# Reshaping a minibinder for a bacterial recombinase domain

The target is a bacterial resolvase/invertase-type recombinase catalytic domain-containing protein.

Target sequence: MYLMRNHDVWIYVRCANSDPRIAFDRLYDLIDEAAGHGFLVRGTSFDHCSGNTLKDRIGLRSMLDAVENGRIEAVMVRDLEQISRNSYILVGVIEILRQNDVYLITTECDLNAELINSGLERFVGDRFTRASFGKPRFDVRLPLMDQF

Starting minibinder: MYEERVSEWLARGTITEEVAQEMFDELRAADEEAFRELVEDEGLTLEESLEVIAENYGPVDEAAIRAWYASQ

Every structure and every change in binding here comes from computation, not measurement.

## 1. T16L, M23W and D31R

The binder's loop residue T16 rests against target R42. In its second helix, M23 lies among target F24, L27, Y28 and I31, and D31 grazes target R21. Does this variant improve binding?

No, the prediction is a large regression, and the starting design remains the reference. L16 adds target L40, but W23 loses F24 and R31 finds no lasting partner. Binder I15 also leaves target I31. Tryptophan may be too bulky here, though no swap can be blamed individually.

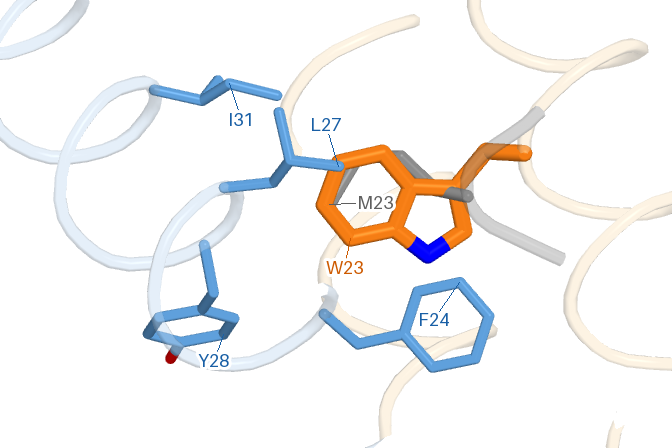
M23W beside target F24, L27, Y28 and I31, with the old side chain gray, the new one orange and target residues blue. These views use one predicted model apiece and draw its polar contacts as dashes; some don't hold up in repeat predictions, and the text doesn't count them.

## 2. Y57Q

Y57, in the binder's third helix, leans on target R21. Can you tell whether glutamine compromises binding?

No, predicted binding is intact, and the reference stands. Q57 makes no lasting contact, while binder Y2 and W9 gain hydrogen bonds to target D25 and D32. Either the ring contributes little or these gains offset its loss.

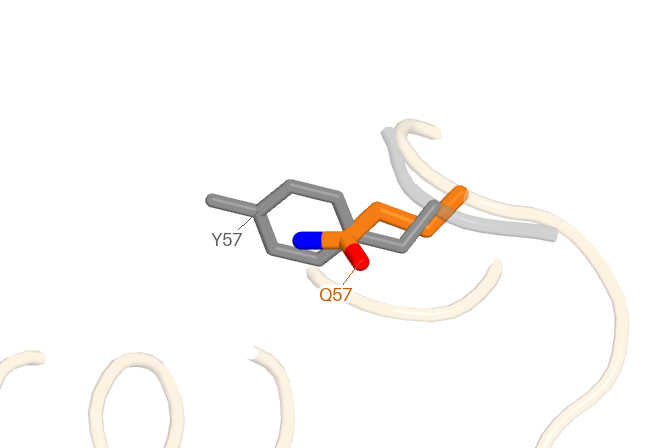
Y57Q, with the old binder laid onto the new pose and no target residue near enough to draw.

## 3. W9F and T14V

W9, in the binder's first helix, covers target Y28, I31 and D32. Loop residue T14 touches target A35 and hydrogen-bonds to the backbones of V41 and R42. What happens to binding?

It likely goes up, and this variant becomes the reference. F9 keeps the tryptophan's partners. V14 gives up the R42 bond but keeps the one to V41 and adds target I31 and A34. A methyl replacing a hydroxyl plausibly suits that nonpolar patch, but the credit belongs to the pair of swaps.

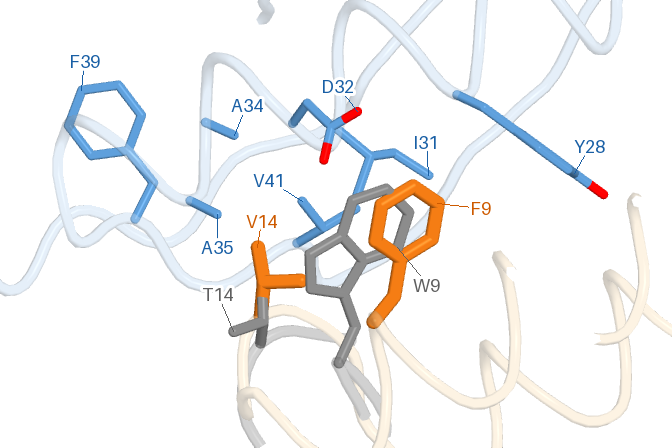
W9F and T14V with target Y28, I31, D32, A34, A35, F39 and V41.

## 4. E26N

E26, in the binder's second helix, lies against target F24. Is the shorter, neutral asparagine an improvement?

No, predicted binding is neither better nor worse, so the swap is set aside. N26 still meets F24. Elsewhere, binder I15 regains target I31 while binder R5 loses a salt bridge to target D29. The charge at position 26 seems dispensable.

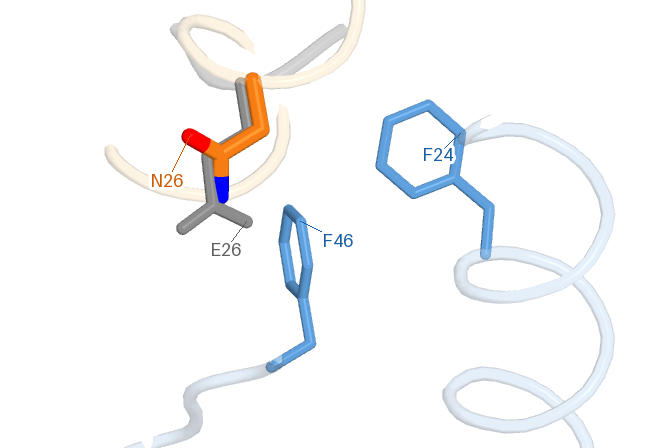
E26N beside target F24 and F46.

## 5. I15M

The binder's loop residue I15 sits against target V41. Does methionine compromise binding?

Yes, severely in the prediction, and the reference stays. M15 reaches target I31 as well as V41, but the pose shifts and binder Y2 loses target D25 and Y28. Branched isoleucine may hold the loop in a way that flexible methionine cannot. An added local contact can accompany a poorer overall fit.

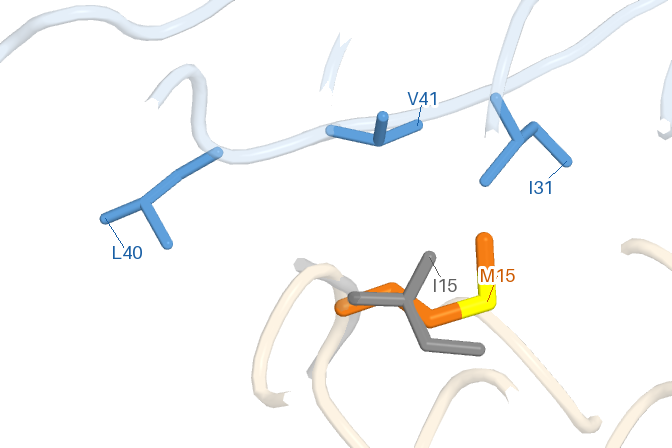
I15M with target I31, L40 and V41.

## 6. E26N and N56E

Binder E26 touches target F24, while N56, in the third helix, has no regular partner. What happens to binding when both change?

It likely stays put, and neither swap is kept. N26 touches target F24 and F46, and E56 stays unengaged. A charge that finds no partner apparently adds little.

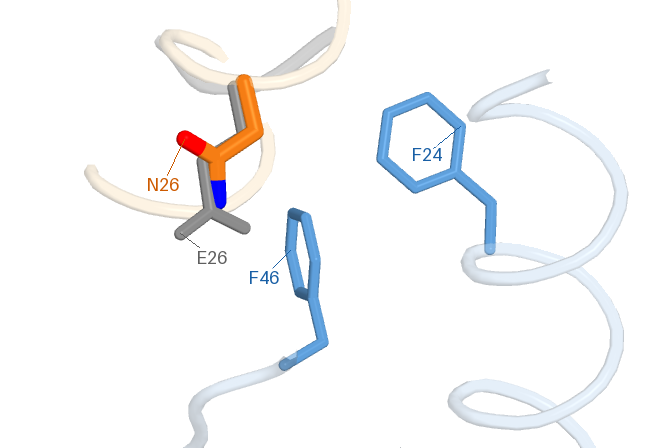
E26N next to target F24 and F46.

## 7. Y2A and E26W

Y2, in the binder's first helix, contacts target R21, F24, D25 and Y28 and hydrogen-bonds to D25. Binder E26 meets only F24. Does moving the aromatic bulk improve binding?

No, a regression is predicted, and the reference holds. W26 spreads over target P20, A23, F24 and F46, but A2 keeps only F24, and binder R5 and R12 lose salt bridges to target D29 and D32. Losing the tyrosine may outweigh the new packing, though the tryptophan could also be at fault.

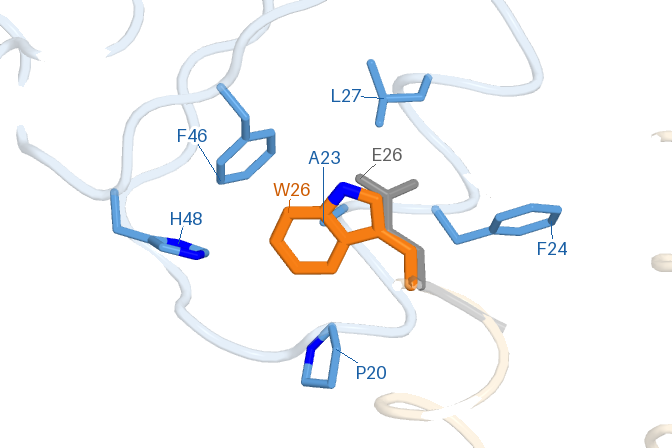
E26W with target P20, A23, F24, L27, F46 and H48, the old binder laid onto the new pose.

## 8. F9L

Binder F9 lies across target Y28, I31 and D32. Tell me, does leucine compromise binding?

Yes, predicted binding falls sharply, so F9 stays. The variant cannot be placed reliably on the target, leaving no contacts to interpret. Since tryptophan and phenylalanine both sit here, the site probably needs a broad aromatic face, which leucine lacks despite being hydrophobic.

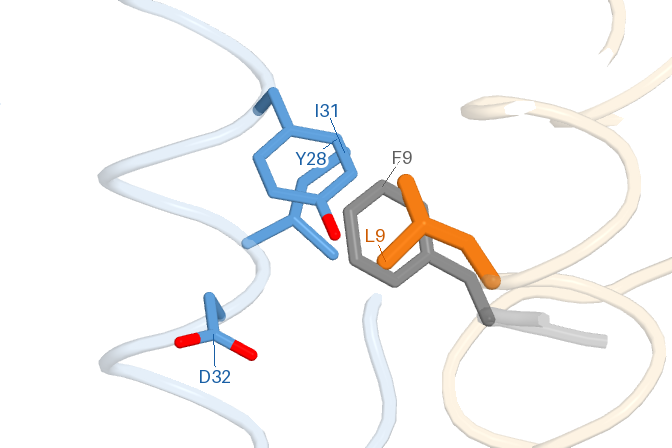
F9L with target Y28, I31 and D32.

## 9. V14T

Binder V14 nestles against target I31, A34 and A35, its backbone bonded to that of V41. What happens to binding when threonine returns?

It likely stays put, and the reference keeps valine. T14 loses I31 and A34 but retains A35 and the backbone bond. The extra nonpolar contacts therefore seem to matter little with F9 present, which cautions against crediting valine for the third variant's gain.

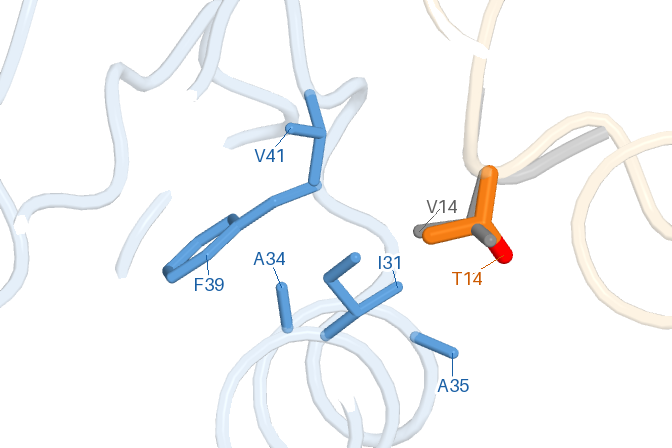
V14T with target I31, A34, A35, F39 and V41.

## 10. L27M

L27, in the binder's second helix, presses against target F24. Does methionine represent an improvement?

No, it is a predicted regression, and leucine stays. M27 still touches F24, while binder I15 gains target I31 and binder R5 loses its salt bridge to target D29. Those shifts also accompany the harmless E26N, so they explain little. Leucine's branched shape may simply fit the ring better.

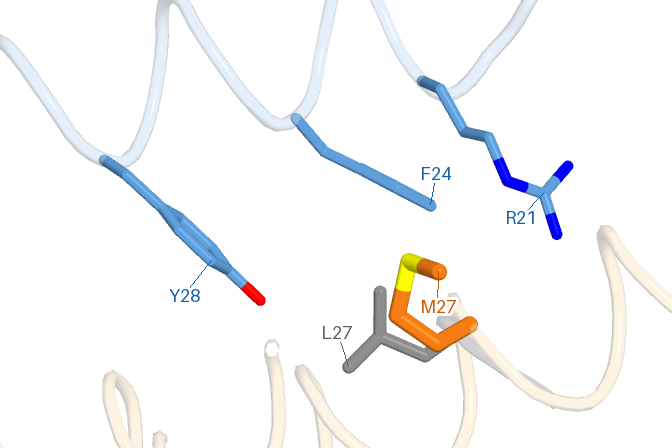
L27M with target R21, F24 and Y28.

## 11. F9W, E26N and E55D

Binder F9 covers target Y28, I31 and D32, and binder E26 touches target F24. E55, in the third helix, makes no lasting contact. Do these swaps compromise binding?

No, modelled binding is intact, and the reference is unchanged. W9 lies on Y28 and I31 and hydrogen-bonds to D32, N26 keeps F24, and D55 stays unengaged. Binder R5 and R12 lose salt bridges to target D29 and D32. Either aromatic side chain seems workable at position 9.

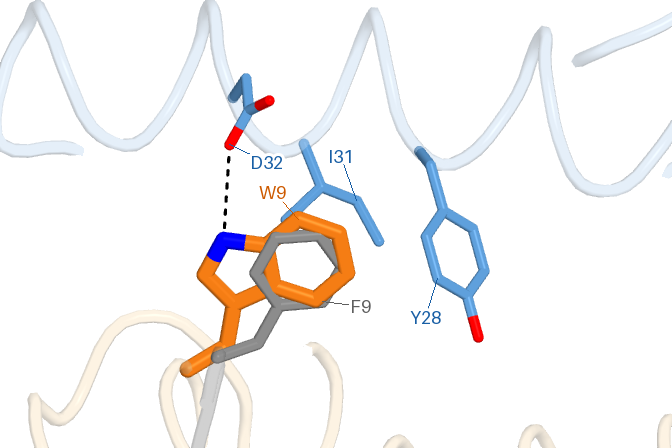
F9W with target Y28, I31 and D32.

## 12. F9M, I15F and V19I

Besides F9, with its hold on target Y28, I31 and D32, this variant changes binder I15, against target V41, and second-helix V19, against target R42. What happens to binding?

It likely goes down steeply, and all three swaps are dropped. No dependable arrangement of the complex emerges. Losing the ring at 9 and altering the shape at 15 both echo earlier setbacks, but their effects cannot be separated from that of V19I.

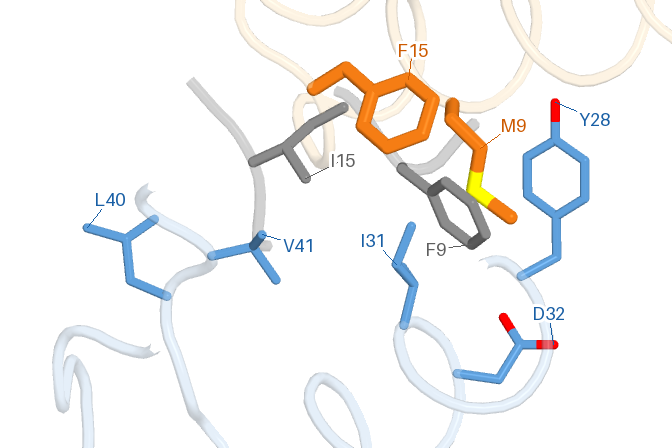
F9M and I15F with target Y28, I31, D32, L40 and V41.

## 13. R5L and F9I

R5, in the binder's first helix, rests on target Y28 and forms salt bridges with D29 and D32. Binder F9 shares Y28 and D32 and also touches I31. Do two aliphatic replacements improve binding?

No, a large regression is predicted, and the reference stands. Again the binder's placement is too uncertain to read. Leucine cannot pair with the acids and isoleucine offers no ring, so either loss could be responsible.

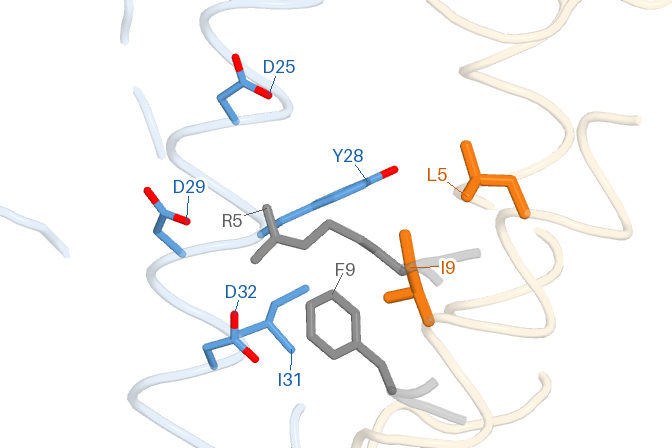
R5L and F9I with target D25, Y28, D29, I31 and D32, the variant laid onto the earlier design's pose.

## 14. E26N, L46Q and V60P

Binder E26 touches target F24. Neither L46, in the third helix, nor V60, in a loop beyond it, regularly meets the target. Does this combination compromise binding?

It doesn't; it strengthens predicted binding, and all three swaps enter the reference. N26 keeps F24, while Q46 and P60 remain off the interface. The contact changes match those of E26N alone, so they do not explain the gain. Glutamine or the rigid proline may help through the binder's own fold.

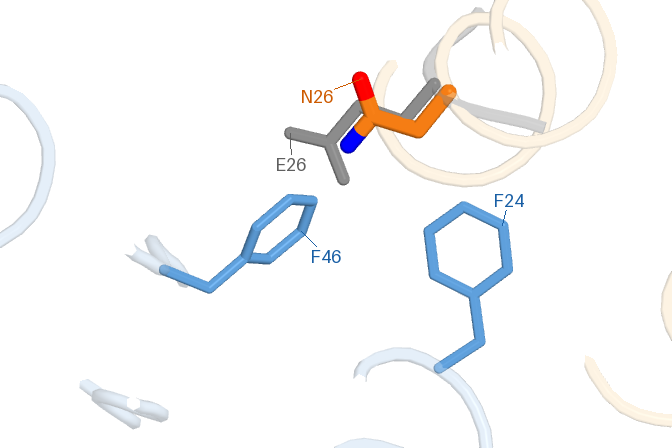
E26N alongside target F24 and F46.

## 15. R5H and I15V

Binder R5 now lies on target Y28 and pairs with D32, while binder I15 contacts target I31 and V41. What happens to binding with shorter side chains at both?

It likely goes far down, so neither is kept. V15 retains both partners, but H5 only brushes Y28 and forms no salt bridge. Binder R12 also loses D32, and binder V14 loses I31. Histidine, short and mostly uncharged, is the likelier culprit, though valine is not cleared.

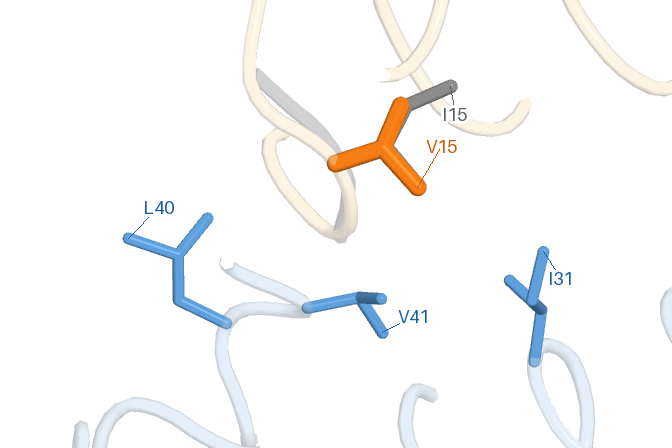
I15V with target I31, L40 and V41.

## 16. Y2I

Binder Y2 spans target R21, F24, D25 and Y28, with hydrogen bonds to D25 and, through a backbone group, Y28. Is isoleucine an improvement?

No, the prediction is a large regression, and tyrosine stays. I2 has no lasting hold on the target, and even binder V14 slips from target I31 and A34. As the Y2A variant also suggests, this mixed aromatic and charged patch seems to need tyrosine's reach, ring and hydroxyl.

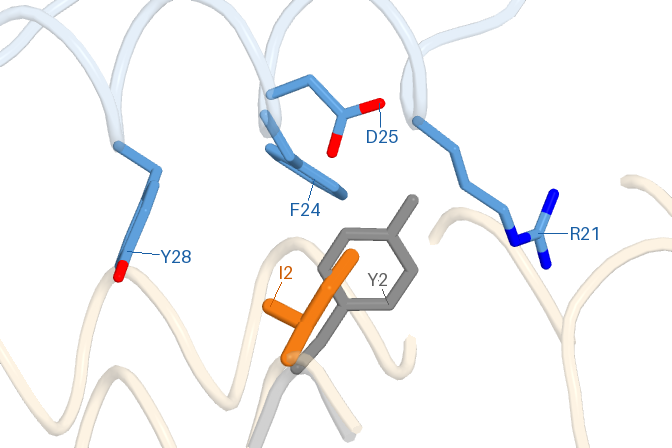
Y2I with target R21, F24, D25 and Y28.

## 17. D31L

D31, in the binder's second helix, now forms a salt bridge with target R21. Tell me, does leucine compromise binding?

It doesn't; predicted binding strengthens, and this becomes the reference. L31 has no regular target contact. Instead, binder N56 lies against R21 and hydrogen-bonds to it, and binder V6 regains target Y28, although binder N26 leaves target F24. Removing the acid may free the arginine for a better arrangement, or leucine may steady the helix.

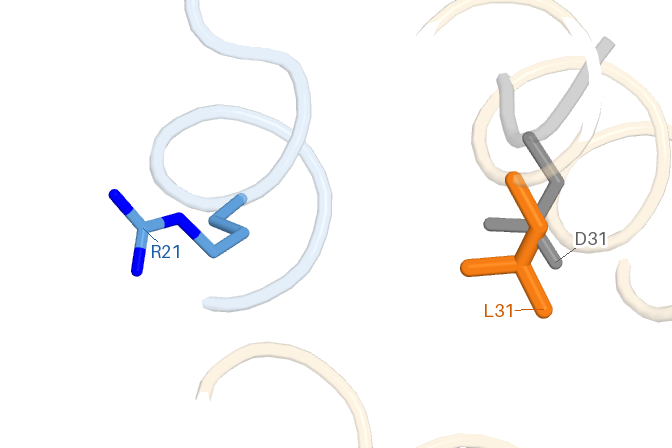
D31L near target R21.

## 18. F9W, E55D and N56E

Binder F9 covers target Y28, I31 and D32, binder E55 has no partner, and binder N56 holds target R21. What happens to binding?

It likely stays put, and the swaps are not adopted. W9 adds a hydrogen bond to D32, E56 forms a salt bridge with R21, and D55 stays unengaged. Meanwhile binder R12 loses D32, and binder V14 loses target I31 and A34. The gains and losses plausibly cancel.

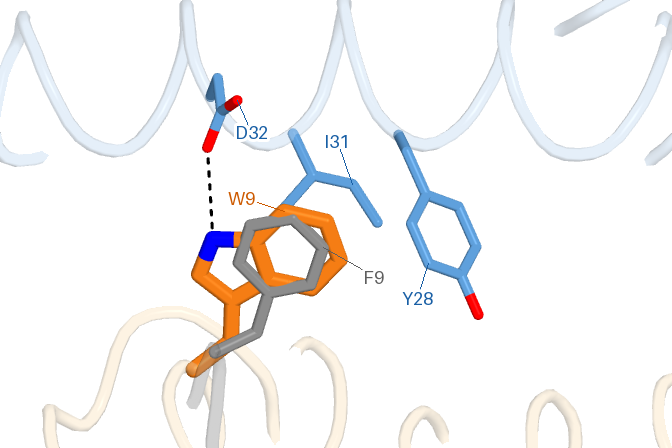
F9W beside target Y28, I31 and D32.

## What this target wants from a binder

The best design is variant 17, carrying W9F, T14V, E26N, D31L, L46Q and V60P. Its interface is confidently modelled, and its predicted binding is far better than the start's.

Final sequence: MYEERVSEFLARGVITEEVAQEMFDNLRAALEEAFRELVEDEGLTQEESLEVIAENYGPPDEAAIRAWYASQ

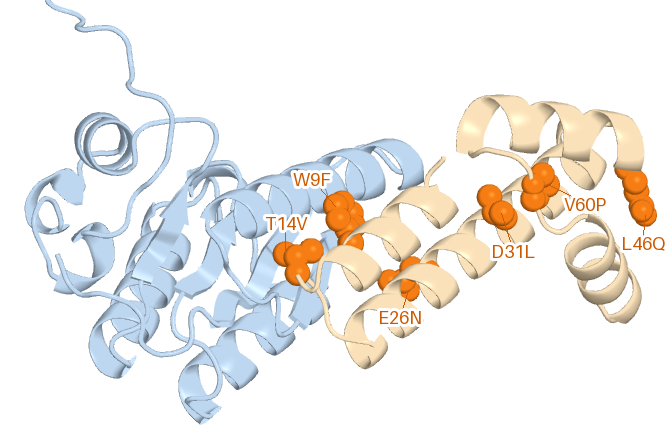
The final complex, with the target pale blue, the binder pale orange and side chains that differ from the start as orange spheres.

The predictions favor aromatic side chains along the target helix bearing F24, Y28 and I31: tyrosine at binder position 2, reaching D25, and phenylalanine or tryptophan at 9. Arginines at 5 and 12 complement target D32, although the evidence for R5 comes from combined swaps and R12 is never varied.

In the binder's loop, they favor valine or threonine at 14, with its backbone bonded to target V41, and isoleucine at 15. In the second helix, leucine at 27 suits target F24, and M23 covers Y28 and I31. Near target R21, leucine is preferred to aspartate at binder position 31, with asparagine or glutamate at 56 engaging the arginine.

The changes to avoid are aliphatic replacements at 2 or 9 and methionine at 15 or 27. Extra contacts and salt bridges do not reliably improve predicted binding, while residues off the interface can.